The target was a subunit of the KEOPS complex from Candidatus Verstraetearchaeota, possibly just one domain of that protein. The site in question was a stretch of beta strand near its N-terminus, together with the neighboring helical surface.

Target sequence: MLAEILIRRDYPSSSVAESIKNSLQPDNIDVPVGTTIELILDKTSLLIKVSSKDDIASFLRTVDDLLTCLQAAETTLHELGLETPTRPSDD

The starting design, a 90-residue minibinder: DSGYTLELKIKVKNKKPEKIEIPINYNGKKNVVEVEMDKKGVRIKIKRVSISFLKLLLKTIFIYVITKVYGIDEEDVVLYVEETLDDDEN

Co-folded model of the target and the binder:
């Protein structure tokens, strides 16, 4: 293993967390060989683990793609009125 | 509560234990990210960040760690991010 990142997000309910997890299934993310993405539900939290034994640049691109998908999924839930606590503080 | 927690691990070889602080500007605020280095690797943990901040943080910290602390790209680098920005536990 060359690099590993763990990202954690708390949601208002397990249903919201599961919806986000389903949006991040491998079919929605282009995952290169040598990279592993694990999505773990922990009650109302989603844990995202990305590991790579390839070069660091490929690892970062994969994480960036995943974050883009995550942002899109949260935006969709927000637009559907499913009240995610994703409102950022004032910029 | 709102936002994301990140733990980033980059495995490092031949490193003596030490802690360093990396200043990062985000949203007009100065943040200090503590980097812990030892034989297990480099670790950074950050809480309550937006996705936009995560993208910036990963790029900034990765470049800083790879180029300034270790010189050239090393395939055996694991980085953990330790939390230093907010106290959410109490």
């Amino acid at each position: 293993m060359l690099a590993e990142i763990l990202i954690r997000r708390d949601y208002p309910s397990s249903s919201v967390a599961e919806s986000i997890k389903n949006s991040l299934q491998p079919d929605n993310i282009d995952v290169p060989v040598g990279t592993t993405i694990e999505l773990i539900l922990d009650k109302t939290s989603l844990l995202i683990k990305v590991s790579s034994k390839d070069d660091i640049a490929s690892f970062l691109r994969t994480v960036d793609d995943l974050l883009t998908c995550l942002q899109a999924a949260e935006t969709t839930l927000h637009e559907l009125g499913l009240e995610t606590p994703t409102r950022p503080s004032d910029d | 509560d709102s936002g994301y927690t990140l733990e980033l691990k980059i495995k490092v070889k031949n490193k003596k234990p030490e802690k360093i602080e990396i200043p990062i500007n985000y949203n007009g605020k100065k943040n200090v990210v503590e980097v812990e280095m030892d034989k297990k690797g480099v670790r950074i943990k950050i809480k309550r960040v937006s996705i936009s901040f995560l993208k910036l943080l990963l790029k900034t910290i990765f470049i800083y760690v790879i180029t300034k602390v270790y010189g050239i790209d090393e395939e055996d680098v694991v980085l953990y991010v330790e939390e230093t920005l907010d106290d959410d536990e109490n």

Every structure and effect below was computed by comparing modelled interfaces, and none was measured. Each step edited the baseline, meaning the best design up to that point, and was judged against it. Residues belong to the binder unless I mark them as the target's.

Step 1, G3→K + T5→I, scored below the starting design. The edits put a positive charge in the N-terminal loop and a branched hydrophobic side chain in the first strand. Neither design could be placed on the target with confidence, so there were no contacts to explain the drop.

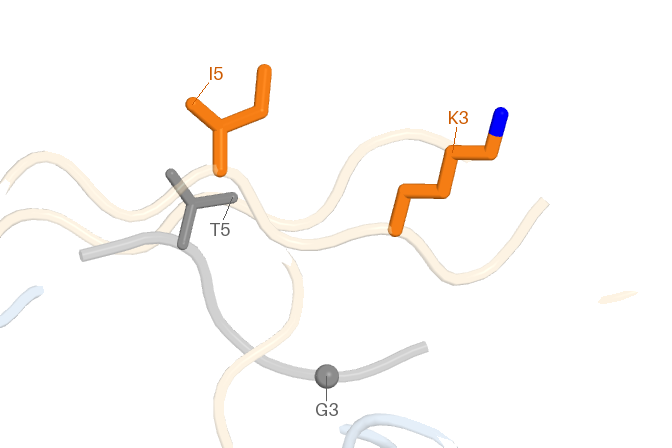
G3→K + T5→I, with the old binder laid onto the new pose, old side chains in gray and new in orange; target residues, blue in the close-ups, are too distant to be drawn here. Only one of the repeated predictions is pictured each time, with dashes for its possible hydrogen bonds; a bond that most other predictions lack is treated as absent in the text.

Step 2 tried K9→Y + I51→N + L54→Y, and the predicted effect was negative. It added an aromatic ring to the first strand and replaced aliphatic residues on the first helix with an amide and another ring. The docking remained uncertain, which left the cause unclear, and the starting design stayed the baseline.

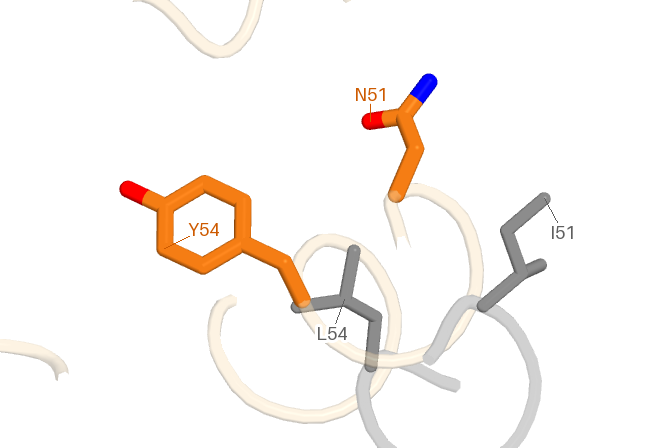
I51→N and L54→Y, with the old binder laid onto the new pose and no target residue near enough to draw.

In step 3, T5→D + T84→A was predicted to stabilize the complex greatly. A well-defined pose appeared, with D5 in the first strand making a backbone-to-backbone hydrogen bond with target R8, as paired beta strands do. A84, on the second helix, hydrogen-bonded through its backbone to target R61. The smaller alanine may have let that helix sit closer, but main-chain bonds say little about side-chain preference, and the credit belonged to the pair. Both edits entered the baseline.

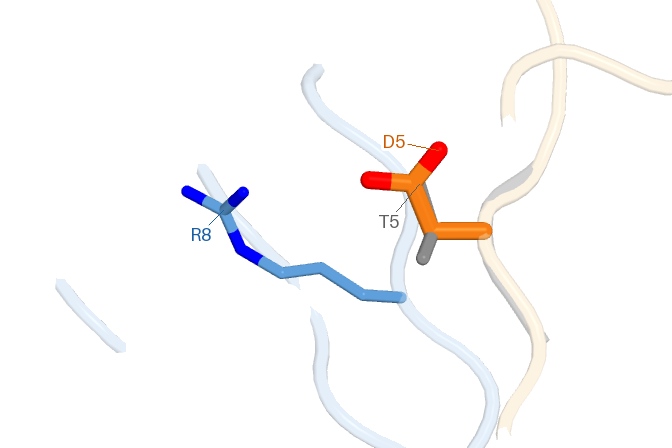
T5→D with target R8.

Step 4, K11→P + I51→E, was strongly disfavored by the calculation. K11 had paired its backbone with target L2 and packed against it, while I51 had rested on target L67, L70 and Q71. The variant had no reliable pose. Proline lacks the amide hydrogen used in strand pairing, and glutamate is a poor match for a leucine patch, so either could have been responsible.

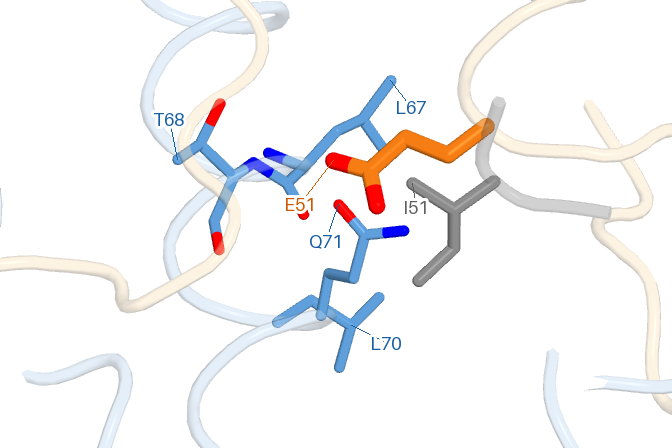
I51→E, laid onto the earlier design's pose, with target L67, T68, L70 and Q71.

The edits of step 5, K9→R + F53→M, scored below the baseline. Arginine kept the lysine's positive charge and its backbone pairing with target E4. Position 53, on the first helix, had no consistent contact with the target as either residue. The contacts did not account for this loss.

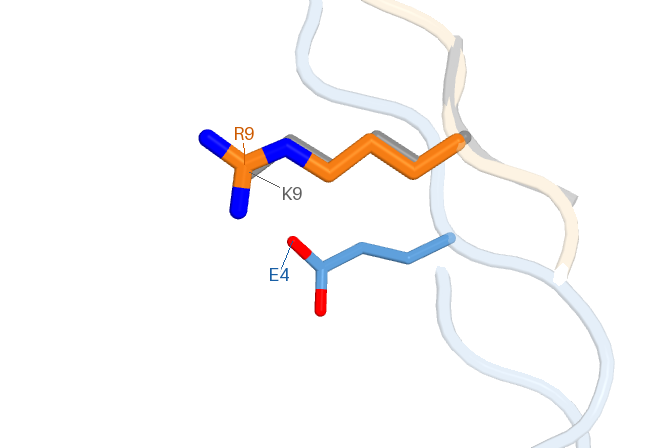
K9→R with target E4.

For step 6, Y4→W + E7→A, the predicted effect was strongly negative. From the first strand, Y4 had packed on target I7, R9 and L70 and hydrogen-bonded to target E74, while E7 had paired its backbone with target L6. Afterwards the binder could no longer be docked confidently. Tryptophan is bulkier and lacks tyrosine's hydroxyl, so it may have fitted poorly, though alanine could also have weakened the strand.

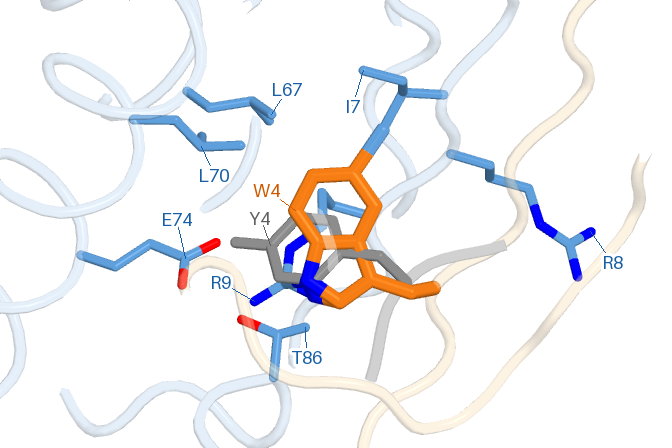
Y4→W with target I7, R8, R9, L67, L70, E74 and T86.

Step 7 combined L54→E + F62→W and was predicted to destabilize the complex severely. Both positions were on the first helix, where L54 had leaned on target L67 and F62 on target I56, F59 and L60. No dependable pose survived. A charge against leucine and a larger ring in an already occupied hydrophobic patch were both plausible causes.

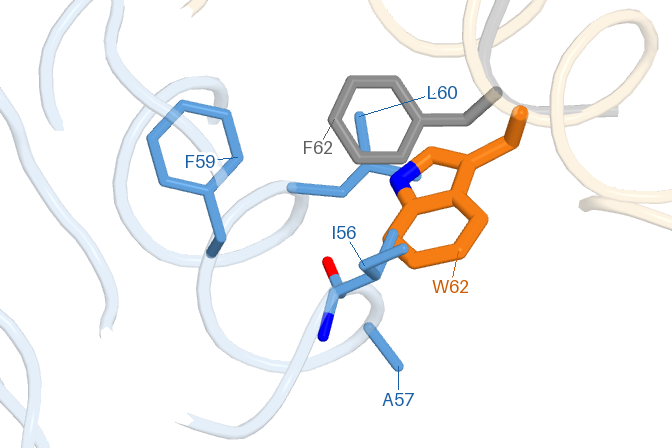
F62→W, laid onto the earlier design's pose, with target I56, A57, F59 and L60.

In step 8, Y26→L + L54→E + Y80→R scored far below the baseline. Y26, in the second strand, had touched D91 at the target's tail, and Y80, on the second helix, had packed on target A57. The pose again became uncertain. L54→E was shared with step 7, which made a charge beside target L67 the common suspect, although it was never tested alone.

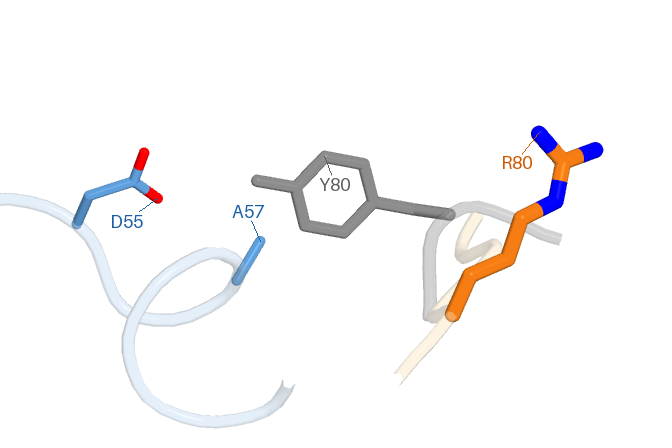
Y80→R, laid onto the earlier design's pose, with target D55 and A57.

Step 9, D5→T + E7→K, was heavily disfavored. The backbone bonds from these positions to target R8 and L6 gave way to an unresolved pose. The edits restored the starting threonine and removed negative charge near the target's arginines, which may have cost some attraction. Position 7 had also changed in step 6, however, so the blame could not be pinned on position 5.

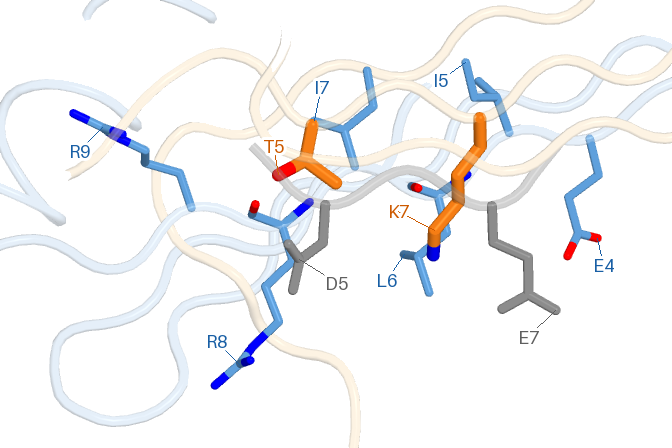
D5→T + E7→K, laid onto the earlier design's pose, with target E4, I5, L6, I7, R8 and R9.

Step 10 brought K11→Y + K55→R + E82→N, and the predicted effect was positive. Y11 kept the backbone pairing and packing with target L2, added packing on target M1 and E4, and hydrogen-bonded to that glutamate. On the first helix, R55 preserved the lysine's salt bridge to target D64, packing on target L67 and hydrogen bond to target T68, and also bonded to target Q71. N82 stayed clear of the target, as E82 had, while the unedited K9 gained packing and a salt bridge with target E4.

The broad tyrosine ring and arginine's extra hydrogen-bond donors probably helped by extending existing contacts. All three edits were carried forward.

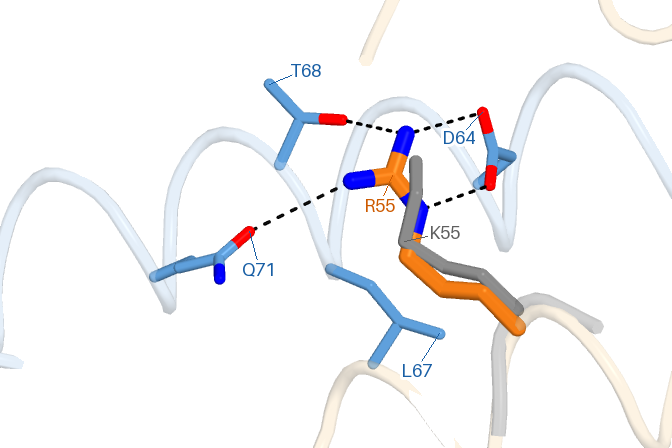
K55→R with target D64, L67, T68 and Q71.

With G3→E + K9→D + D86→P, step 11 scored about level with the baseline. E3 exchanged glycine's backbone bond to target R9 for packing on target T86, and P86, in the C-terminal loop, only grazed target D64. D9 kept the strand pairing, but replaced the salt bridge to target E4 with a like charge beside it. Elsewhere, Y4 gained a hydrogen bond to target R9 and Y11 lost its bond to target E4, among other shifts. Gains and losses may have cancelled, and the baseline stood.

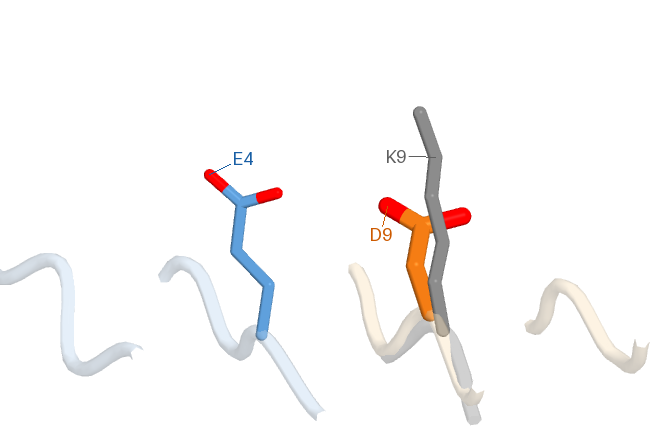
K9→D with target E4.

The predicted effect of step 12, D5→E + N27→K, was essentially neutral. Glutamate kept the charge and the backbone bond to target R8. K27, in a loop, made a new hydrogen bond to the backbone of target D90, but a contact with a probably flexible tail may be worth little. Neither edit was kept.

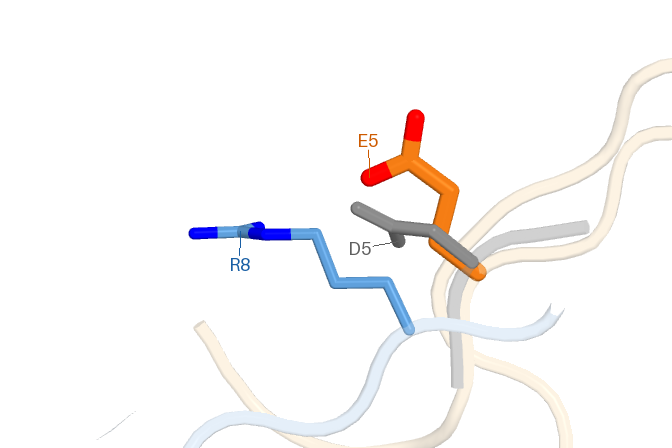
D5→E with target R8.

Step 13, F62→S + L85→K + E89→Y, was predicted to destabilize the complex. Serine reached only target L60, giving up the ring's packing on target I56 and F59. In the C-terminal loop, K85 lost the leucine's hold on target L60 and D64, while Y89 removed a like charge near target D64 without forming a contact. L58 and Y80 also came away from target I5 and A57, respectively. Thinner hydrophobic packing overall was the likely cost.

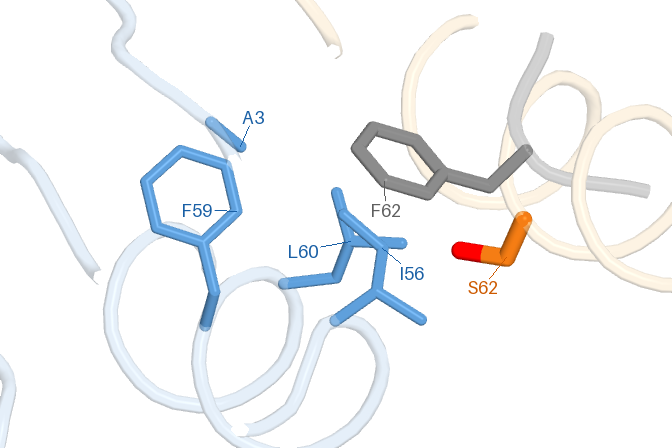
F62→S with target A3, I56, F59 and L60.

In step 14, D5→M + F62→N + E89→D was neither favored nor disfavored. M5 kept the backbone bond to target R8 and added packing on it, and D89 no longer sat close to target D64. Like serine, N62 touched only target L60. Other contacts shifted both ways, with Y4 gaining packing on target E74 and L54 leaving target L67.

The baseline was unchanged, but the tie showed that neither an acid at 5 nor a ring at 62 was indispensable in this combination. That weakened the charge argument for position 5 and suggested that L85→K had contributed in step 13.

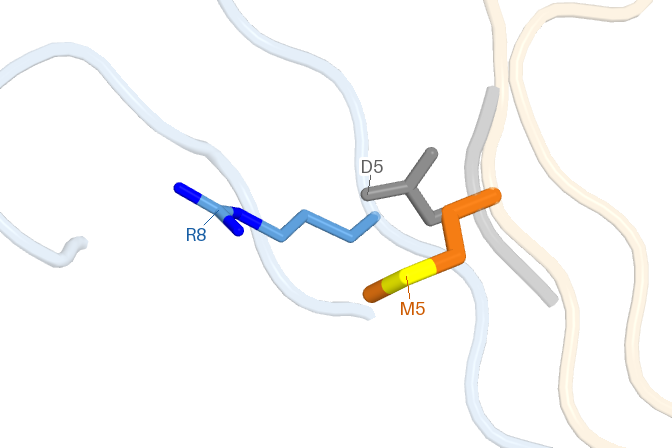
D5→M with target R8.

Step 15, G3→E + Y26→D + L85→M, scored above the baseline. E3 packed on target R9 in place of glycine's backbone bond, and position 26 had no lasting contact before or after. M85 covered target L60 and D64 as leucine had. Nearby, I10 gained packing on target M1, F62 reached target A3 and R55 bonded to the backbone of target D64, although K9 lost its salt bridge and L8 left target F59.

An acid beside arginine and a flexible hydrophobic residue over leucine both made chemical sense, but G3→E had also been part of the tie in step 11, and no single edit could be credited. This became the baseline.

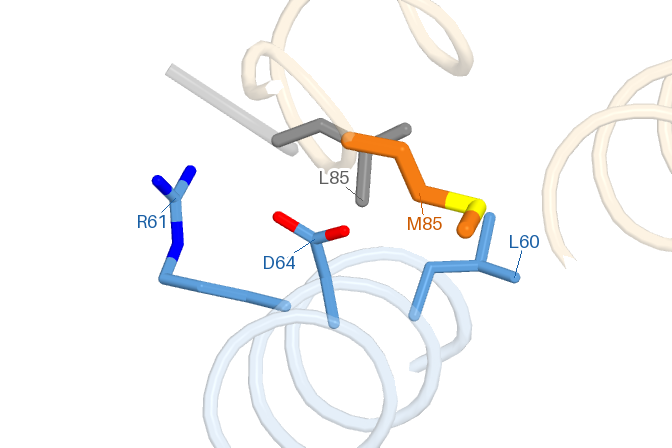
L85→M with target L60, R61 and D64.

The calculation favored step 16, D1→S + L54→I. S1 just brushed target E83, so removing the terminal aspartate may have eased some repulsion. I54 stayed on target L67 but lost the contact that leucine by then made with target I7, while L58 gained packing on target V63. The differently branched side chain may have let the helix settle better, though the contacts gave only a partial explanation. Both edits were carried forward.

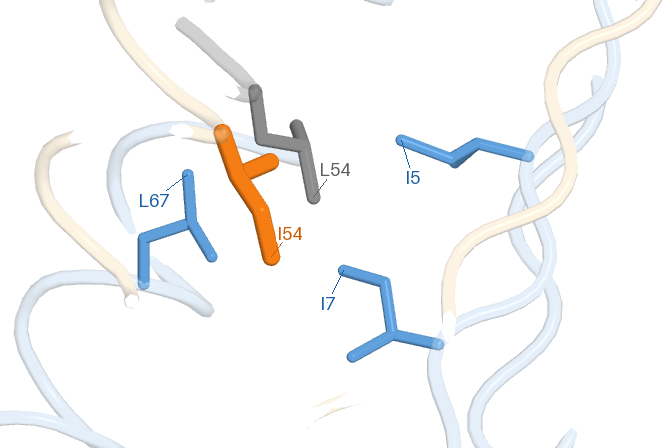
L54→I with target I5, I7 and L67.

Step 17, K9→D + N31→Y, had no clear predicted effect, and the baseline stayed. Position 31, in the third strand, did not engage the target as either residue. D9 again put a like charge beside target E4 while keeping the backbone bond. Together with step 11, this suggested that strand pairing mattered more here than charge.

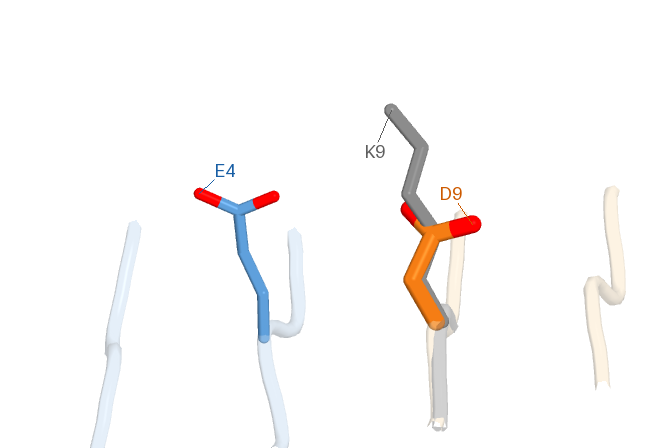
K9→D with target E4.

In step 18, D5→W + V12→F scored roughly even with the baseline and was not adopted. Tryptophan kept the backbone bond to target R8 and packed on it, as methionine had. F12, in the loop after the first strand, lost valine's contact with target M1. F62 also left that methionine while V69 picked it up, so the packing seemed rearranged without a net gain.

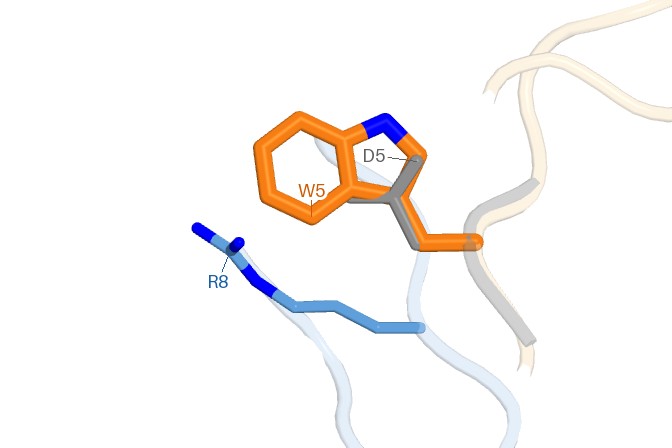
D5→W with target R8.

The best design overall came from step 16. It had a confidently predicted interface and scored far above the start, carrying D1→S + G3→E + T5→D + K11→Y + Y26→D + L54→I + K55→R + E82→N + T84→A + L85→M.

Final sequence: SSEYDLELKIYVKNKKPEKIEIPINDNGKKNVVEVEMDKKGVRIKIKRVSISFIRLLLKTIFIYVITKVYGIDEEDVVLYVNEAMDDDEN

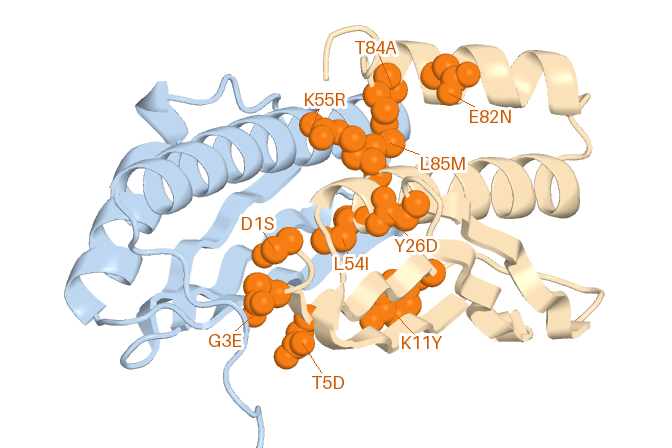
The whole final complex, with the target in pale blue, the binder in pale orange and the side chains that differ from the start as orange spheres.

For this target, the predictions favored a binder strand paired along the target's first strand, with positions 5, 7, 9 and 11 bonding to the backbone of target R8, L6, E4 and L2. Position 5 accepted Asp, Glu, Met or Trp, and position 9 Lys or Asp. The best design had glutamate at 7 and tyrosines at both ends of the strand, Y4 against target I7, R9, L70 and E74, and Y11 on target L2. L6 and L8 covered target I5.

On the helical surface, the calculation favored hydrophobic side chains: I51 and I54 on target L67, L58 on target I5 and V63, and F62, useful-looking but replaceable, on target I56, F59 and L60. Y80, V81, a small A84 and M85 covered the area around target A57 and L60. The main polar anchor was a long basic residue at 55, with arginine reaching target D64, T68 and Q71.

The predictions argued against proline in the paired strand, charges at 51, 54, 80 or 85, tryptophan at 4 or 62, threonine at 5, and alanine or lysine at 7. Each of these was tried only alongside other edits, so they are best treated as cautions.